Designing a nanobody against a transposase zinc-finger protein

This site poses a mixed chemical problem. Its helices, strands and loops set oily methionine, isoleucine and leucine side chains among hydroxyls, carboxylates and backbone polar groups, and a binder must cover the former without leaving the latter short of hydrogen-bond partners. The target is a transposase IS204/IS1001/IS1096/IS1165 zinc-finger domain-containing protein from Methanoregulaceae, or possibly one domain of it.

Target sequence: MIDNPKENAKNVPRTIARKYLVPNMLVDIIQSAICGFEGKKFENLASCPFCRGEVTGYDYKKRHFASIIGPGGTRTIEVHVKRFSCRQCGRISAAEAPFYPDTRVGRPVVDLCITLSEKMPYHRTARVLEQMGLAIDRGSVRNYARRDIGPIPCTDIYGFRIPMSVITLSLYPRGG

Starting binder, a 112-residue nanobody: EVQLVESGGGLVQAGGSLRLSCVASGIGANLDAMAWYRQPPGNERDWVATILGDRLYYADSVKGRFTVSRDNAKNTLYLQMNSLEPEDTATYYCWDLLRDIWGQGTLVTVSS

Residues are numbered sequentially along each chain, not by an antibody scheme. All structures and effects here come from computation, not experiment. Each step edits the template, meaning the best design so far.

Q: Does G53R, in CDR2, weaken or strengthen binding to the target?

A: It greatly weakens predicted binding. Gly53 only grazes the target's Leu171, and with arginine no reliable pose emerges. A bulky side chain may crowd the loop or restrict its backbone.

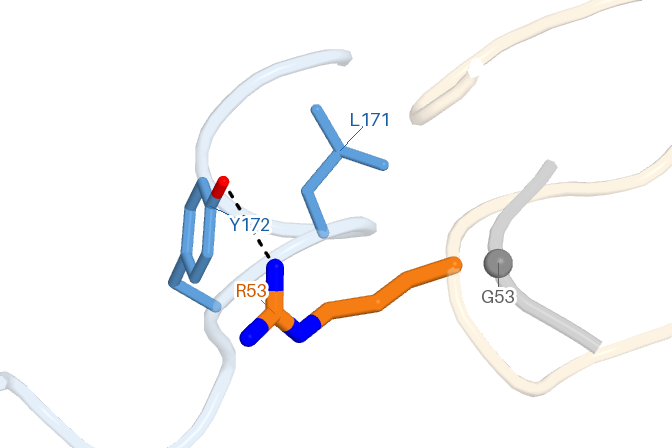
G53R near target Leu171 and Tyr172, with the old residue in gray, the new in orange and the target's in blue. The close-ups each come from a single predicted structure, whose polar contacts are dashed; the text follows the consensus of the predictions, so the two can differ.

Q: Claim: the CDR3 variant D100Q and the template bind about equally. True or false?

A: False; the variant is predicted to bind better. Asp100 hardly reaches the target's Met164, whereas Gln100 hydrogen-bonds to the backbone of target Cys154 and rests against Thr155. The longer, neutral amide can donate a hydrogen bond, which probably suits this strand. D100Q joins the template.

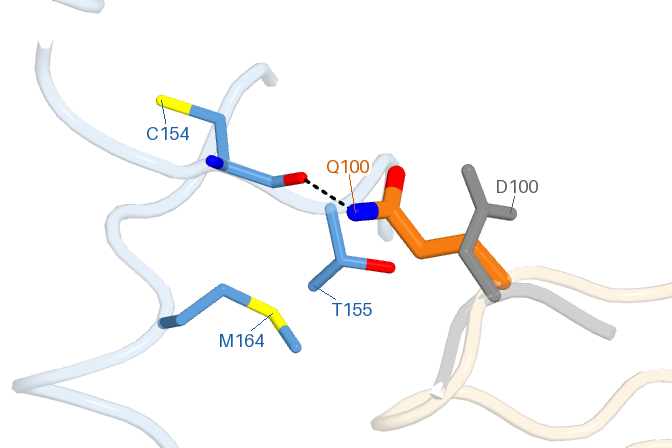
D100Q with target Cys154, Thr155 and Met164.

Q: Say what Y57F, in CDR2, does to the interaction with the target.

A: It loosens the modelled interaction sharply. Tyr57 lies against the target's Met25 and Asp28 and hydrogen-bonds to Asp28. Phe57 touches Asp28 and Ile29, giving up both the bond and Met25. The hydroxyl may help position the ring.

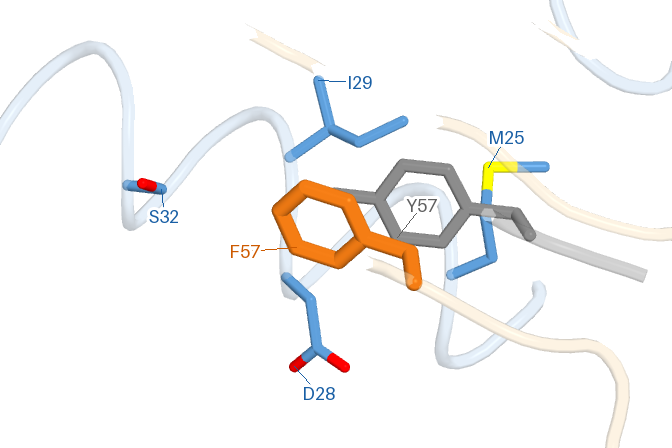
Y57F with target Met25, Asp28, Ile29 and Ser32.

Q: What would you expect if Q100K were applied to CDR3?

A: Expect much weaker binding. Lysine keeps glutamine's bond to the target's Cys154 backbone and its contact with Thr155, but the pose shifts. These local contacts do not explain the loss.

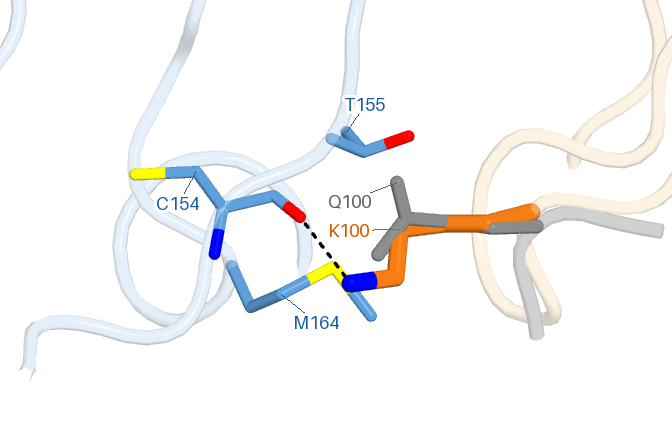
Q100K with target Cys154, Thr155 and Met164.

Q: Does D32E, in CDR1, weaken or strengthen binding?

A: It strengthens predicted binding. Asp32 touches the target's Leu171 and hydrogen-bonds to Tyr172, while Glu32 keeps only the Leu171 contact. The charge is the same and the reach longer, but the contacts leave the gain unexplained. D32E is carried forward with D100Q.

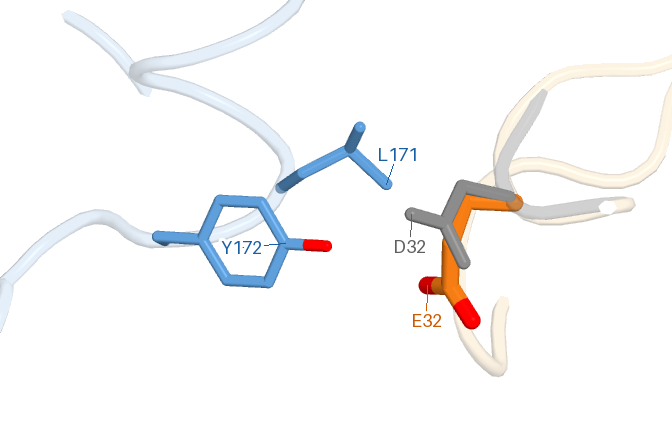
D32E with target Leu171 and Tyr172, the old binder overlaid on the new pose.

Q: Claim: the CDR2 variant Y57M and the template bind about equally. True or false?

A: False; the variant is predicted to bind far worse. Tyr57 covers the target's Met25 and Asp28, and with methionine the binder cannot be placed with confidence. A flexible chain seems a poor substitute for the flat phenol ring.

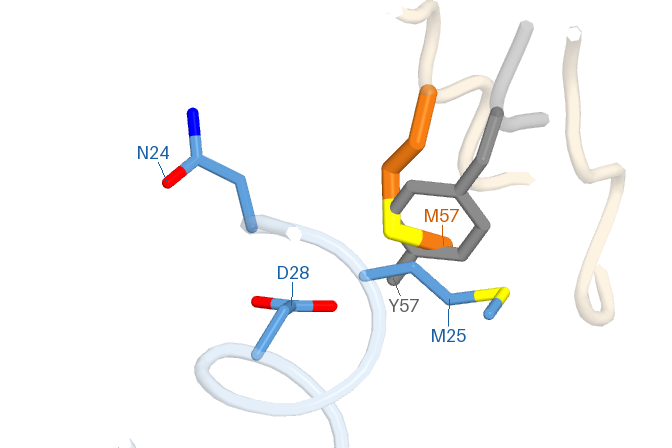
Y57M with target Asn24, Met25 and Asp28.

Q: Say what G53R does to the interaction now that the template carries D32E/D100Q.

A: It loosens the computed interaction. Where glycine only brushes the target's Leu171, Arg53 bonds to that residue's backbone and leans on Leu171 and Tyr172. The binder's Glu32 also gains a hydrogen bond to target Tyr172. The pose shifts, however, so accommodating arginine may cost more than the added contacts return.

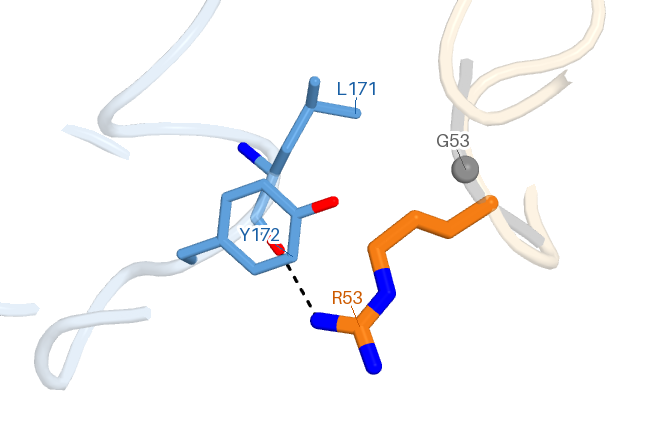
G53R with target Leu171 and Tyr172.

Q: What would you expect from Y57H in CDR2?

A: Expect much weaker binding. His57 touches and hydrogen-bonds to the target's Asp28 but lacks tyrosine's contact with Met25. The pose moves, parting binder Leu97 from target Ile157 and binder Gln100 from target Met164. A bond to Asp28 is apparently not enough when the ring is smaller.

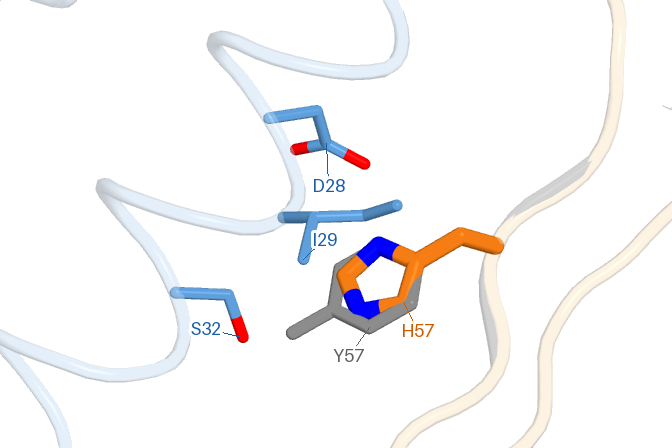
Y57H with target Asp28, Ile29 and Ser32, the old binder overlaid on the new pose.

Q: Does R55N, in CDR2, weaken or strengthen binding?

A: It weakens predicted binding severely. Arg55 hydrogen-bonds to the target's Ser32 and to both the side chain and backbone of Ser170. Asparagine yields no dependable pose, probably because it is too short to bridge the two serines.

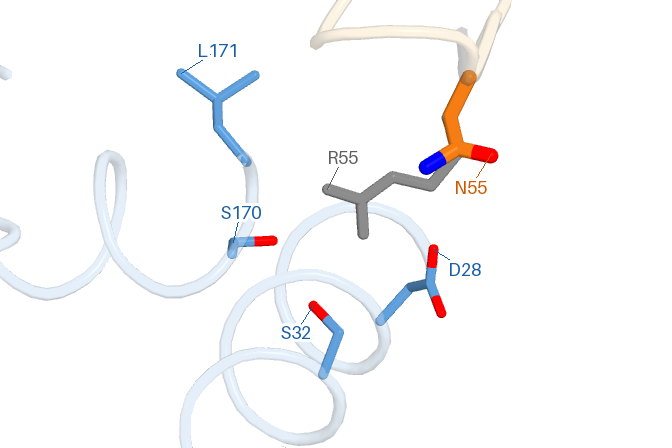
R55N with target Asp28, Ser32, Ser170 and Leu171, the variant overlaid on the earlier pose.

Q: Claim: the CDR3 variant L97V and the template bind about equally. True or false?

A: False; its computed binding is far worse. Leu97 bonds through its backbone to the target's Thr155 and nestles against Ile157. With valine the binder finds no clear placement, perhaps because the shorter side chain underfills this hydrophobic spot.

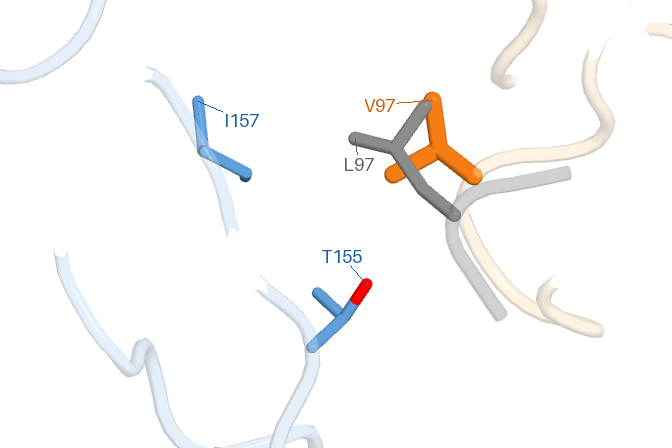
L97V with target Thr155 and Ile157.

Q: Say what Y57L, in CDR2, does to the interaction.

A: It greatly loosens the predicted interaction. The binder adopts a different pose, with Leu57 on the target's Thr155 instead of tyrosine's partners, Met25 and Asp28. Hydrophobicity alone seems unable to hold this position on the helix.

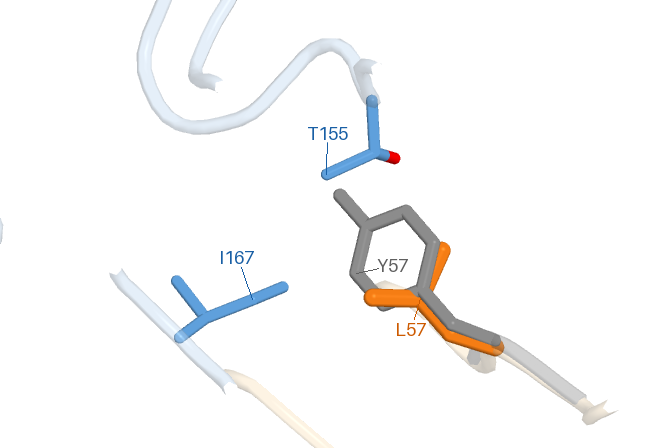
Y57L with target Thr155 and Ile167, the old binder overlaid on the new pose.

Q: What would you expect if Q100E were applied to CDR3?

A: Expect far weaker binding. Gln100 bonds to the target's Cys154 backbone and touches Thr155 and Met164, while glutamate gives no trustworthy pose. It has nearly the same shape, but is charged and cannot donate to a backbone carbonyl, a plausible cause of the loss.

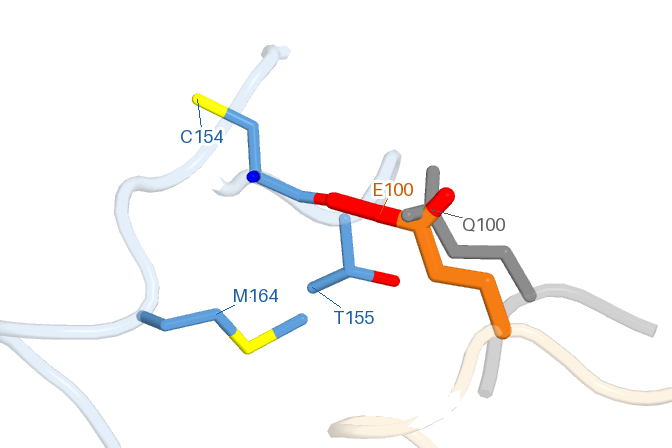
Q100E with target Cys154, Thr155 and Met164.

Q: Does A33V, in CDR1, weaken or strengthen binding?

A: It weakens modelled binding by a wide margin. Ala33 just skims the target's Ile167, and valine leaves the pose uncertain. A light contact need not mean there is room for a branched side chain.

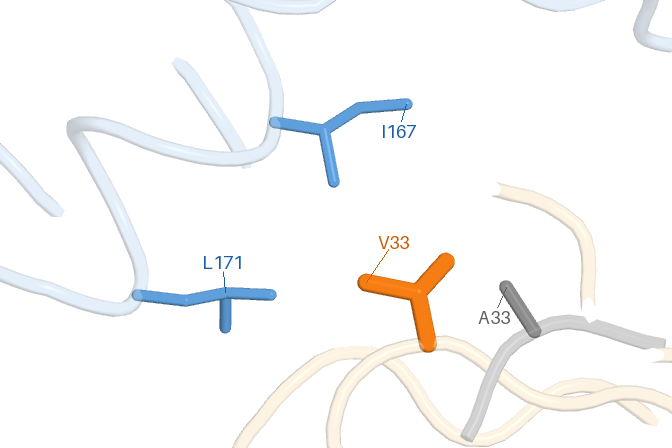
A33V with target Ile167 and Leu171.

Q: Claim: the CDR3 variant L98F and the template bind about equally. True or false?

A: False; the variant is predicted to bind much worse. Leu98 sits against the target's Ile167, whereas phenylalanine produces no convincing pose. The rigid ring may be too large to fit beside this helix.

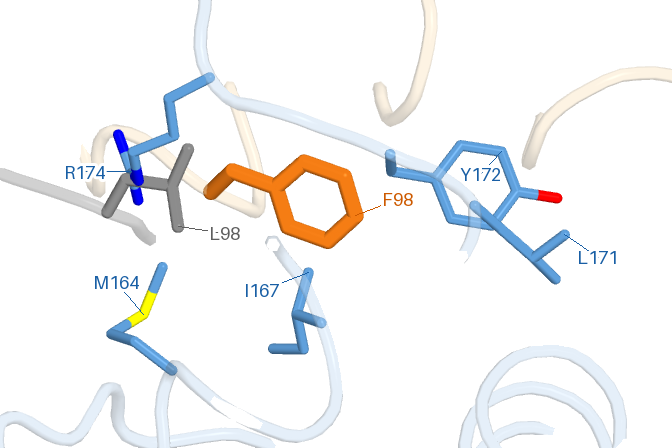
L98F with target Met164, Ile167, Leu171, Tyr172 and Arg174.

Q: Say what R55S, in CDR2, does to the interaction.

A: It loosens the computed interaction drastically. Arginine links the target's Ser32 and Ser170, and with serine no reliable arrangement appears. As with asparagine, polarity without arginine's reach and multiple donors seems insufficient.

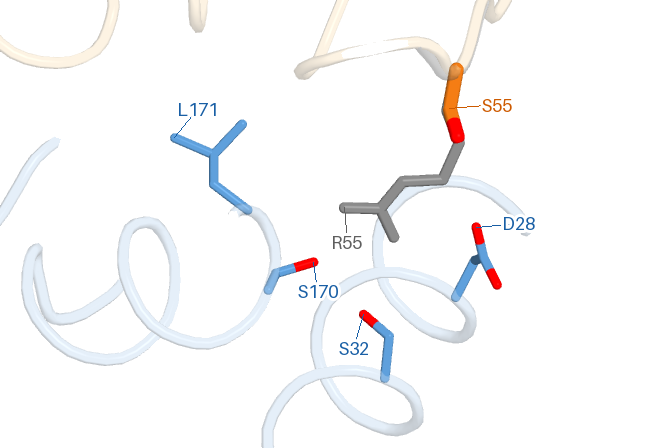
R55S with target Asp28, Ser32, Ser170 and Leu171, the variant overlaid on the earlier pose.

Q: What would you expect from L97I in CDR3?

A: Expect stronger binding. Ile97 keeps leucine's backbone bond to the target's Thr155 and its contact with Ile157, and adds packing against Thr155 and Ile167. Valine also branches next to the backbone, so the gain likely needs both that branch and isoleucine's extra carbon. L97I joins the template.

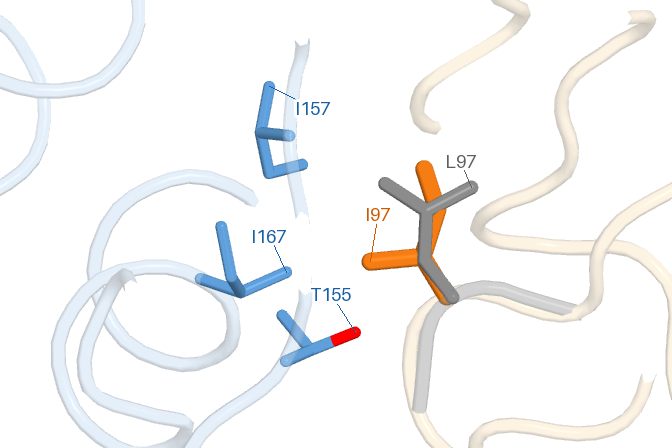
L97I with target Thr155, Ile157 and Ile167.

Q: Does I97F, in CDR3, weaken or strengthen binding?

A: It sharply weakens predicted binding. Of isoleucine's contacts, Phe97 retains only target Ile157, and the pose shifts. Binder Tyr37 and Trp95 lose their bonds to the backbones of target Tyr158 and Asp156, respectively, and binder Gln100 leaves target Met164. The ring probably wedges the binder away from the strand.

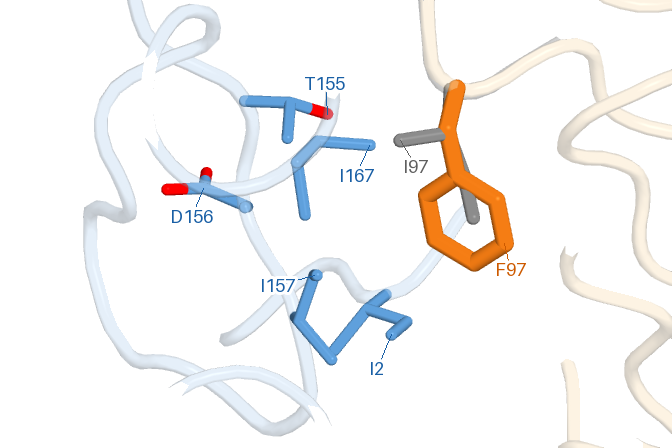
I97F with target Ile2, Thr155, Asp156, Ile157 and Ile167.

Q: Claim: the CDR2 variant L52I and the template bind about equally. True or false?

A: False; its modelled binding is far worse. Both isomers contact the target's Ile29 and Leu171, and binder Glu32 gains a contact with Leu171. Yet binder Tyr37 and Trp95 lose their bonds to the target's backbone, suggesting that a small change of shape here is felt across the interface.

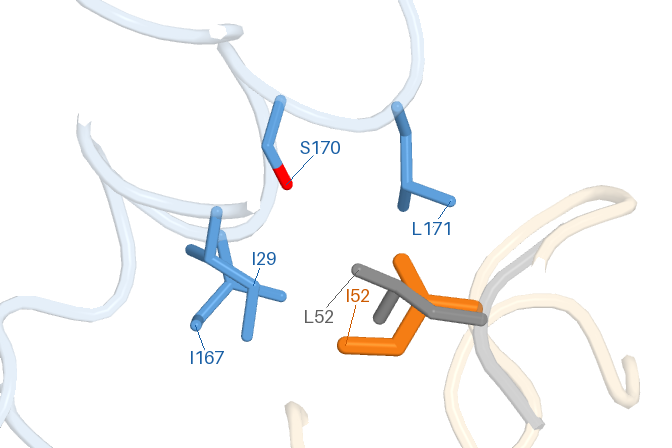
L52I with target Ile29, Ile167, Ser170 and Leu171.

The best design from these steps is D32E/L97I/D100Q. Its interface is modelled with confidence, and it is predicted to bind far better than the start.

Final sequence: EVQLVESGGGLVQAGGSLRLSCVASGIGANLEAMAWYRQPPGNERDWVATILGDRLYYADSVKGRFTVSRDNAKNTLYLQMNSLEPEDTATYYCWDILRQIWGQGTLVTVSS

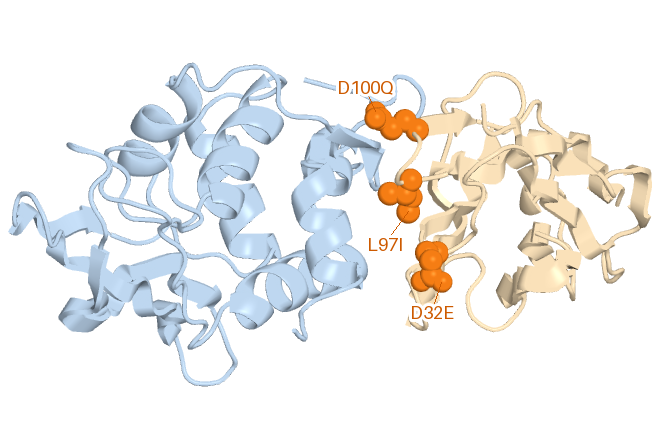
The final complex, with the target pale blue, the binder pale orange and the side chains that differ from the start as orange spheres.

The predictions favor a binder that hydrogen-bonds to the target's backbone while fitting closely against the hydrophobic residues nearby. Binder Gln100, Trp95 and Tyr37 bond to the backbones of target Cys154, Asp156 and Tyr158, respectively, and a neutral amide at position 100 outperforms each charged residue tried. Binder position 97 prefers isoleucine, against target Thr155, Ile157 and Ile167. Leucine suits binder position 98, against target Met164 and Ile167, and position 52, against target Ile29 and Leu171.

They also favor the long reach of binder Arg55 between target Ser32 and Ser170, and both the ring and hydroxyl of binder Tyr57 at target Met25 and Asp28. Binder Trp47 and Thr50 also cover Met25, though neither is varied here. Glutamate is preferred to aspartate at binder position 32, for unclear reasons. The edits to avoid in the binder are enlarging Ala33 or Gly53, shortening Arg55, replacing Tyr57, moving the branch of Leu52, shrinking position 97, and putting phenylalanine at 97 or 98 or a charge at 100.